Mutating a minibinder against a Nocardioides inositol monophosphatase family protein

The target is an inositol monophosphatase family protein from Nocardioides.

Target sequence: MLSEEASDDRVRLEADRVWIIDPLDGTREFSEPPRDDWAVHVALWEKGAGEKGDLTVGAVAQPALGETFNTAMPSVVPPRTSARPRIAVSRSRPPAFVEALAAELDAELVPMGSAGVKVMSVVRDVADAYVHAGGQYEWDNAAPVAVARAAGLFCSRVDGSELVYNKDDVQLPDLIVCRPELADAIVDFVKRHGVG

Starting binder sequence: QKLTANEVFKKVYKVIEKLGISPRDVIDLEVEPEKDSDGSKYFYIYIEISKDVNKDELESRIKEALKDLDLEIDVLYEDEN

Folding the sequences together gives this model.
Amino acid sequence: MLSEEASDDRVRLEADRVWIIDPLDGTREFSEPPRDDWAVHVALWEKGAGEKGDLTVGAVAQPALGETFNTAMPSVVPPRTSARPRIAVSRSRPPAFVEALAAELDAELVPMGSAGVKVMSVVRDVADAYVHAGGQYEWDNAAPVAVARAAGLFCSRVDGSELVYNKDDVQLPDLIVCRPELADAIVDFVKRHGVG
Amino acid sequence: QKLTANEVFKKVYKVIEKLGISPRDVIDLEVEPEKDSDGSKYFYIYIEISKDVNKDELESRIKEALKDLDLEIDVLYEDEN
């Protein structure tokens, strides 16, 4: 098991199935403050899925918002209604590469909270893309990524390569989660300009 | 600057671990390479934390651990955003 709340038990690197769990998410920014309610992220990684193992099951529950998402009943992301894409970003100042990407796509930046919140914003049709190169932990995005992929969204490293989970080093350096029609433009932009 | 943003991220993460700060108390952690108007490079570090964390101690320890780097740090409580 790989979890935010537990010390890392390295036996997981030898296991055929690993649960990646974030039992408390930073979604407070979308709910009434402060609350007793939890957001729960649960993902299953399986060694036999794909070449390097992969996420096969994911669930995200936000009881305070009355929302649940899972890979068994994939979300349907409606077609985009605006030509101007929305890019989910942290409440920090935007990185230079993100500002340049937004200018190239004629996109607006939508500030919001944690990594999981930003991935789920694309699933929830609050944003059209999330592009991050500042690092995060596997448990921050595993369940949201599983849910997003099941919904037909594009999920990759910023260079377009596959996201790999249950790694020895649990840092995920970067990721893209976006509507499929934006994927080529975003990956091509990063190839031309880098992330910093 | 010889370090990548990912290497800086890991150093920040190690400071957090050494202080005994639970990952649950780190709401957001980002390290971005940046350029000043004169083209000089630095790292921007953004950390959003719960109120259970000693903000000033965390910031001071990161600055000391990374004292050889050009950096800018924002350590904010989640309620301050």

All structures and outcomes described here are computed, and none comes from an experiment.

The first mutant introduces E32Y into the starting binder, and predicted binding improves. The glutamate, in the binder's first strand, touches target P95 and hydrogen bonds to the backbone of G134. Tyrosine keeps both interactions and also lies against A133 and G134, while nearby binder E30 gains a hydrogen bond to target S92. An uncharged ring probably suits this proline, alanine and glycine surface better than a carboxylate does. The mutant becomes the template, the design on which further mutations are made.

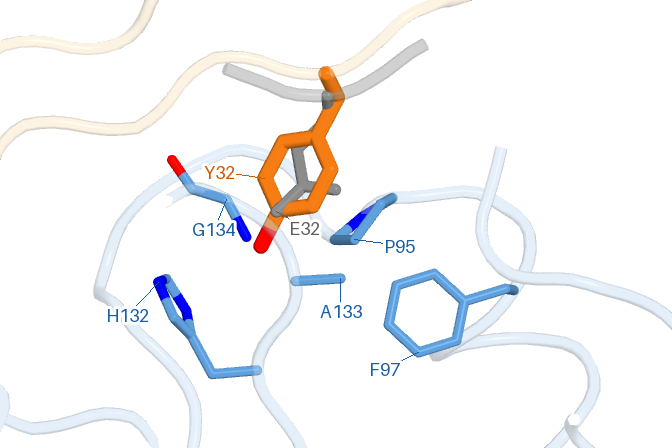
E32Y beside target P95, A133 and G134, with the old side chain in gray, the new one in orange and target residues in blue. These views use one predicted model apiece and draw its polar contacts as dashes; the description keeps to bonds found in a majority of the models.

With S50K, the binder is predicted to hold the target just as firmly. The loop serine rests against target R28, whereas lysine only grazes it, and a positive charge has little to gain beside an arginine. Binder N6 picks up a hydrogen bond to target Q171, with no net benefit. The template keeps S50.

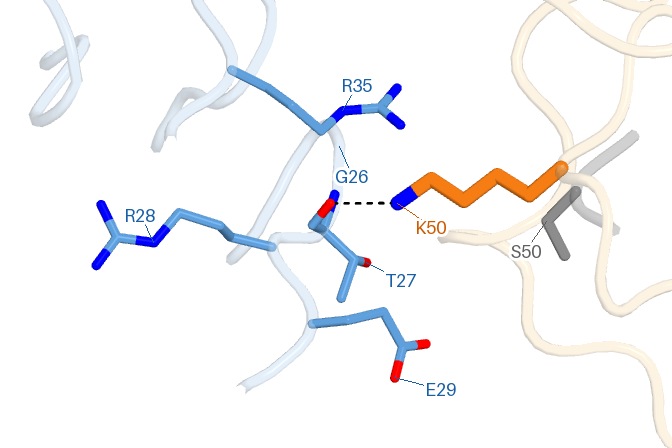
S50K near target T27, R28 and R35.

For this binder, S60A is computed to be binding-neutral. Position 60 sits in the second helix, where neither serine nor alanine makes lasting contact with the target, so indifference is unsurprising. The mutation is not kept.

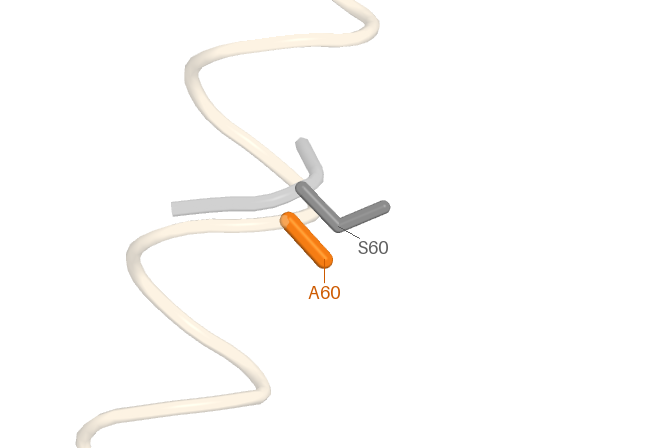
S60A, with no target residue near enough to be drawn.

The calculations indicate that E30K strongly disfavors complex formation. In the template, this first-strand glutamate hydrogen bonds to target S90 and S92 and leans on H132. With lysine, no reliable binding arrangement emerges, so its contacts cannot be described. Reversing the charge plausibly removes a good acceptor for the serine hydroxyls and brings a positive group near target K118. E30 stays.

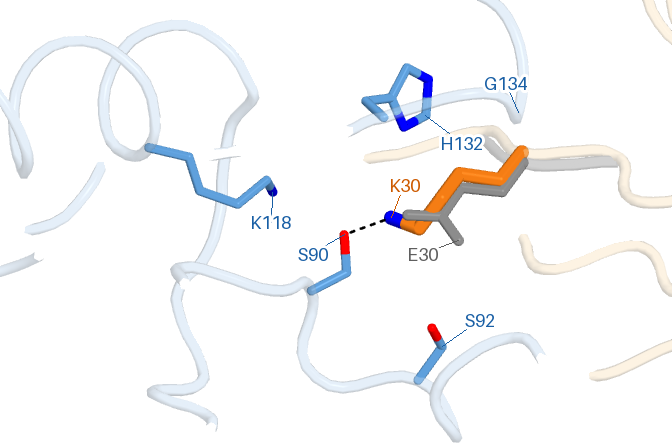
E30K among target S90, S92, K118 and H132.

When F9M is introduced into the template, predicted binding weakens. The phenylalanine, on the first helix, covers target G134, G135 and Y137, while methionine reaches only G135 and Q171. The hydrogen bonds from binder E30 to target S92 and from binder Y32 to the G134 backbone also disappear. Glycines leave their backbone exposed, and a flat ring probably covers it better than a flexible chain. F9 is retained.

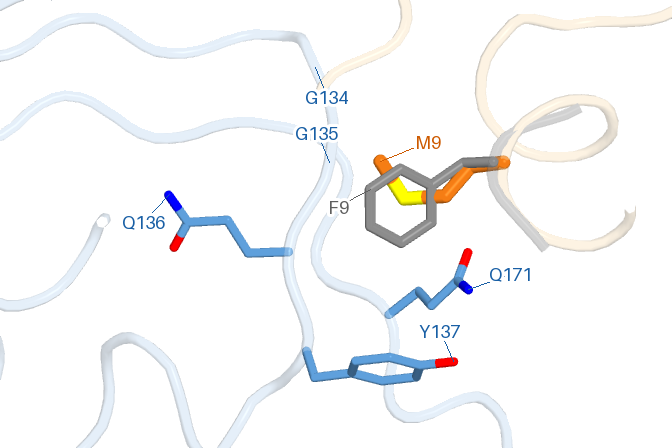
F9M beside target G134, G135, Y137 and Q171.

With I27V, the modelled hold on the target is about as firm as before. The isoleucine, in the first strand, only brushes target R28 and S114. Valine settles against S114, although binder E30 loses its hydrogen bond to target S92. A slightly shorter branched side chain appears to serve equally well, and the template keeps I27.

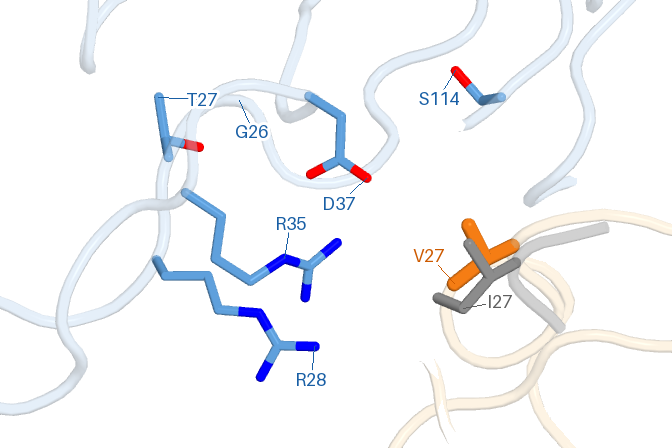
I27V near target R28 and S114.

Y32L is predicted to be binding-neutral. Leucine touches target P95, A133 and G134 as tyrosine does, but the hydrogen bond to the G134 backbone is gone. Meanwhile, binder E30 gains a hydrogen bond to target H132, and binder Y44 meets S92. Since glutamate has the G134 bond and does less well, nonpolar coverage seems to matter more here than that bond. Y32 remains.

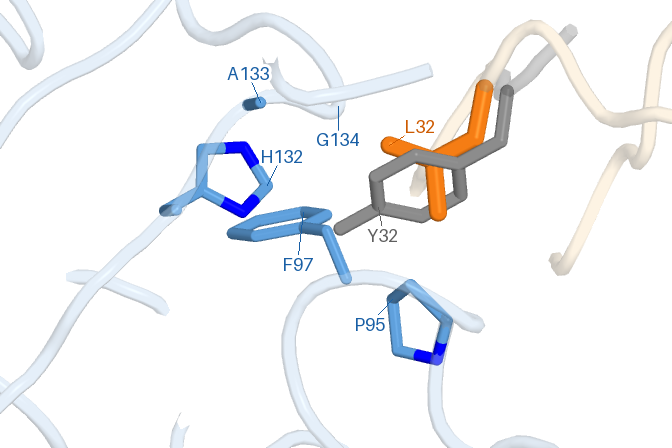
Y32L against target P95, A133 and G134.

The calculations indicate that R24I is neutral toward complex formation. The loop arginine forms a salt bridge with target E5, which isoleucine trades for contact with target L24 and T27. Either the new contact makes up for the lost charge pair, or neither contributes much. The template is unchanged.

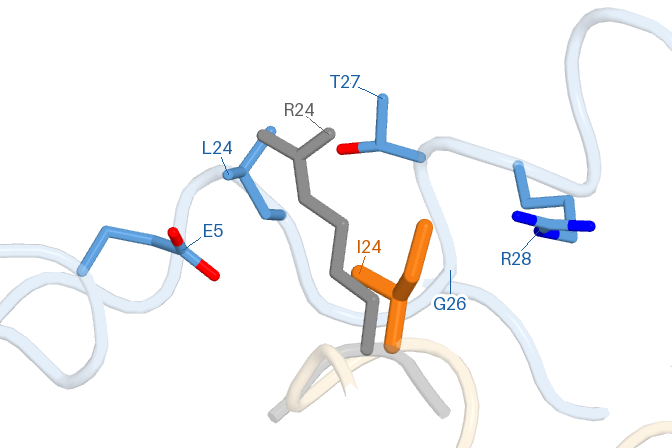
R24I near target E5, L24 and T27.

Introducing N6A leaves predicted binding essentially unchanged. The asparagine, in the first helix, lies against target Q171 and P173. Alanine gives up that side-chain contact but hydrogen bonds to Q171 through its backbone, suggesting that the amide side chain is dispensable. The template keeps N6.

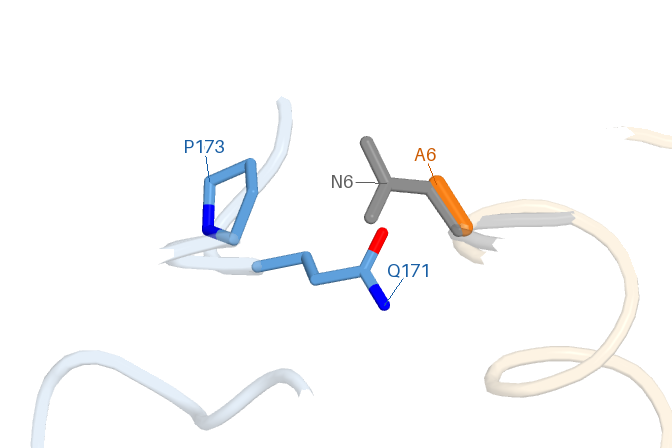
N6A beside target Q171 and P173.

With R24V, the binder is expected to hold the target just as firmly. The salt bridge to target E5 is lost again, and valine rests against target D25. Both isoleucine and valine can stand in for arginine, so this loop's charge pair is probably worth little. R24 stays.

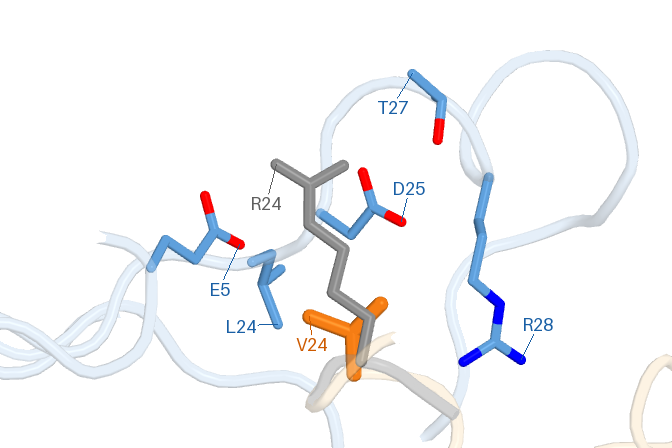
R24V near target E5, L24 and D25.

For this binder, F9Q hinders predicted binding. Glutamine hydrogen bonds to the backbone of target G134 and G135, but lacks the ring's contact with Y137. The binder's first strand suffers too: E30 loses its hydrogen bond to S92, and V31 and Y32 lose theirs to G134. Together with the methionine result, this suggests that the ring helps seat the neighboring strand, which new polar contacts do not make up for. F9 is kept.

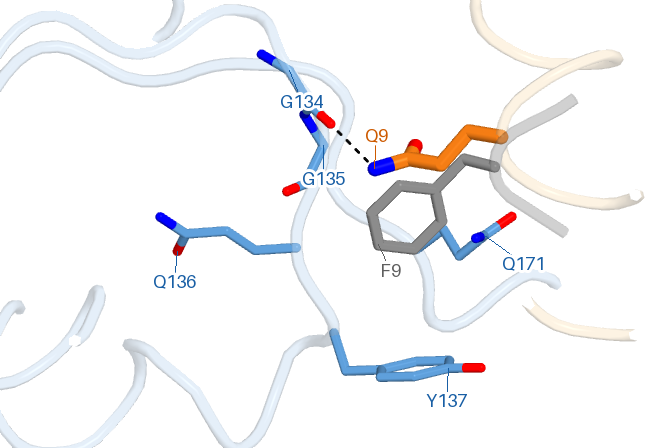
F9Q beside target G134, G135 and Y137.

By calculation, E78D neither favors nor disfavors complex formation. The glutamate, in the binder's final loop, forms salt bridges with target R28 and R35, while the shorter aspartate makes only glancing contact with R91. The bond from binder E30 to target S92 and the contact of binder P33 with target G196 also lapse. These losses do not explain the neutral result, though exposed salt bridges often contribute little. The template keeps E78.

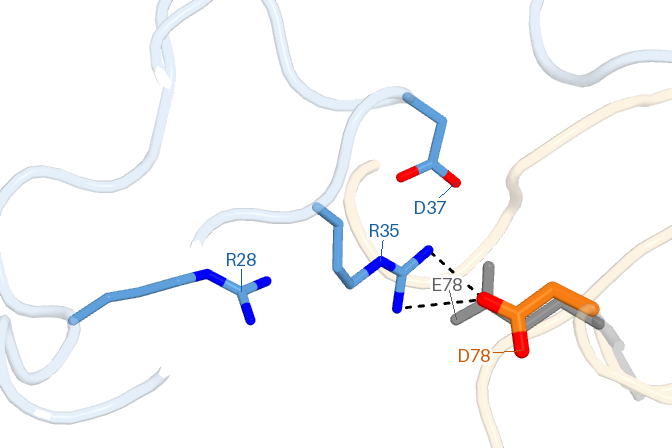
E78D near target R28, R35 and D37.

When K10R is introduced into the template, predicted binding improves. The first-helix lysine forms a salt bridge with target D169 and touches Q171. Arginine preserves both and adds a hydrogen bond to Q171, although binder P33 loses contact with target G196. The broad guanidinium group, with its several donors, probably engages the acid and the amide together more easily than lysine can. The new template carries E32Y+K10R.

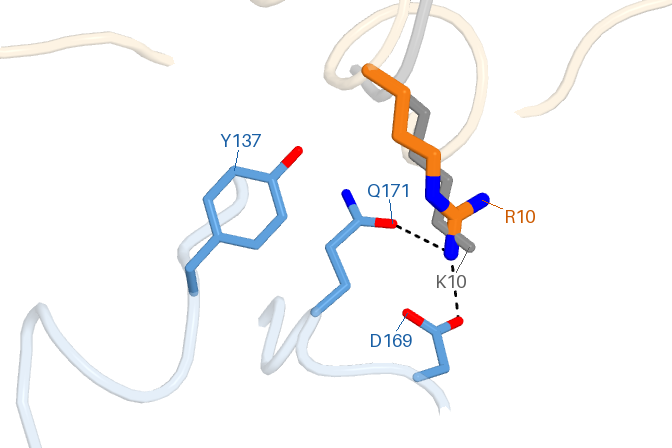
K10R beside target Y137, D169 and Q171.

With I27A, the binder is predicted to hold the target less firmly. Isoleucine here lightly touches target R35, D37, G113 and S114, and alanine grazes only S114. Binder R24, E30 and P33 gain contacts, but N6, E30 and Y32 lose hydrogen bonds to target Q171, S92 and G134, respectively. Because valine is tolerated, some branched bulk may be needed to fill this space or steady the strand. I27 stays.

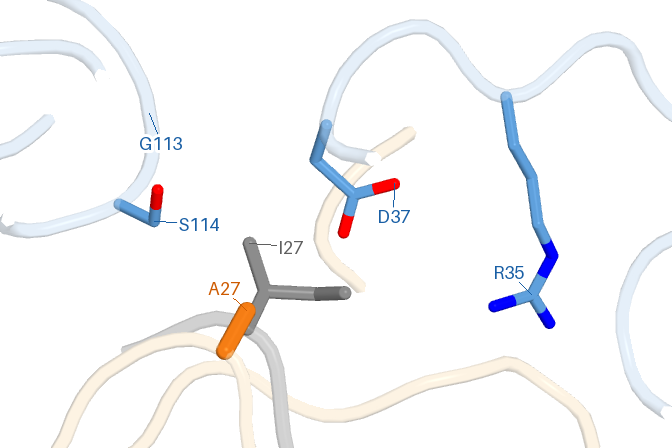
I27A near target R35, D37, G113 and S114.

N6V hinders binding in the model. In this template, the asparagine touches target Q171 and P173 and hydrogen bonds to Q171 through its backbone. Valine keeps only P173. Binder F9 gains contact with target Q136 and Q171, but R10 loses its hydrogen bond to Q171, and N81 parts from target R91. Alanine was tolerated in the earlier template, so the likely problem is valine's branching close to the backbone, which can be awkward in a helix. N6 is retained.

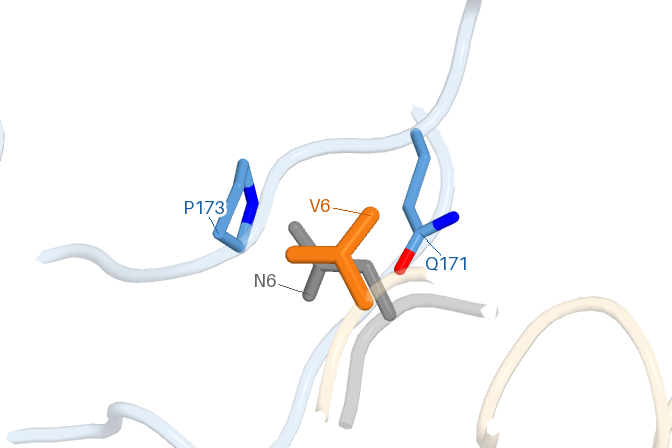
N6V beside target Q171 and P173.

The calculations indicate that E72V is neutral toward complex formation. The third-strand glutamate pairs with target R93, whereas valine makes no persistent contact. Binder E34 forms a salt bridge with R93 instead, which may compensate, and binder F9 and P23 gain contacts with target Q136 and E5, respectively. The template keeps E72.

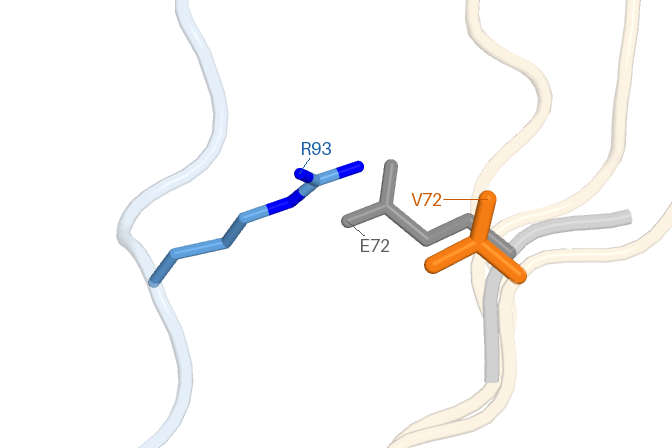
E72V near target R93.

Introducing Y46F improves predicted binding. Both rings, projecting from the second strand, lie against target R91 and S92. With the hydroxyl removed, binder Y44 gains a hydrogen bond to the backbone of target R93, and binder F9 reaches Q136. The hydroxyl has no hydrogen-bonding partner on the target, so dropping it may let the strand settle more snugly. The template now carries E32Y+K10R+Y46F.

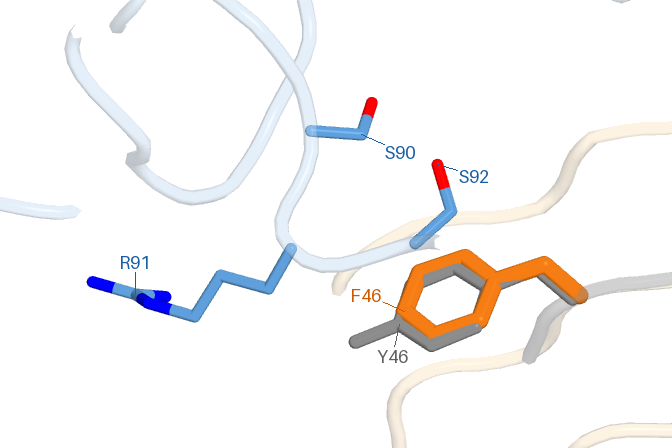
Y46F beside target S90, R91 and S92.

With F46W, the binder is predicted to hold the target much less firmly. Tryptophan still touches target R91 and S92, but the bond from binder Y44 to the R93 backbone disappears, as do the contacts of binder F9 with Q136 and I27 with G113. Phenylalanine outperforms both larger aromatics, suggesting a tight space where extra bulk shifts the binder. F46 stays.

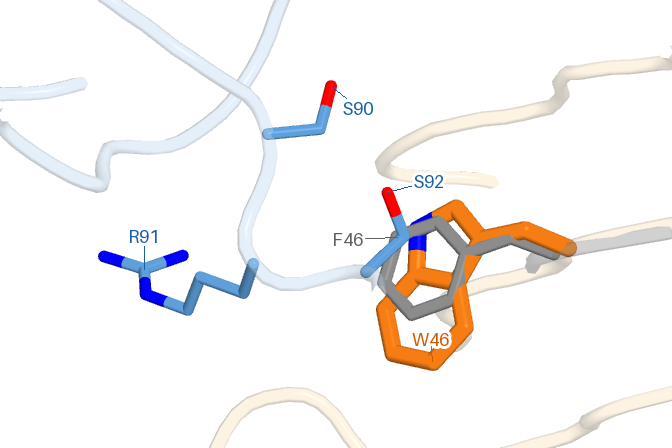
F46W beside target S90, R91 and S92.

The best design overall is E32Y+K10R+Y46F, which is predicted to bind far better than the starting binder and has a confidently modelled interface.

Final binder sequence: QKLTANEVFRKVYKVIEKLGISPRDVIDLEVYPEKDSDGSKYFYIFIEISKDVNKDELESRIKEALKDLDLEIDVLYEDEN

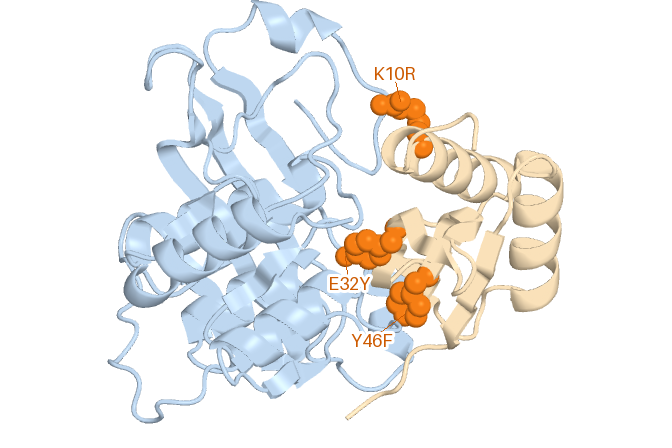
The whole final complex, with the target in pale blue, the binder in pale orange and the side chains that differ from the start as orange spheres.

Against this target, the predictions favor a binder whose first strand lies along target G134, with its first helix and second strand covering the loops on either side. Binder position 30 suits a glutamate facing target S90 and S92, and position 32 a sizeable tyrosine or leucine over P95, A133 and G134. On the helix, the models prefer phenylalanine at 9, against target G134 through Y137, and arginine at 10, engaging D169 and Q171. Phenylalanine is the best ring tried at 46, and position 27 favors isoleucine or valine. The final model also pairs binder D28 with target K118, V31 with the G134 backbone, and Y42 and Y44 with R93, though these positions are untested.

The predictions argue most strongly against lysine at binder position 30 and tryptophan at 46. They also disfavor methionine or glutamine at 9, alanine at 27 and valine at 6. The substitutions tried at 24, 50, 60, 72 and 78 make little difference even where they remove a salt bridge, so the computed preference is for closely fitting side chains around the target's glycine and serine loops over charge pairs at the margins.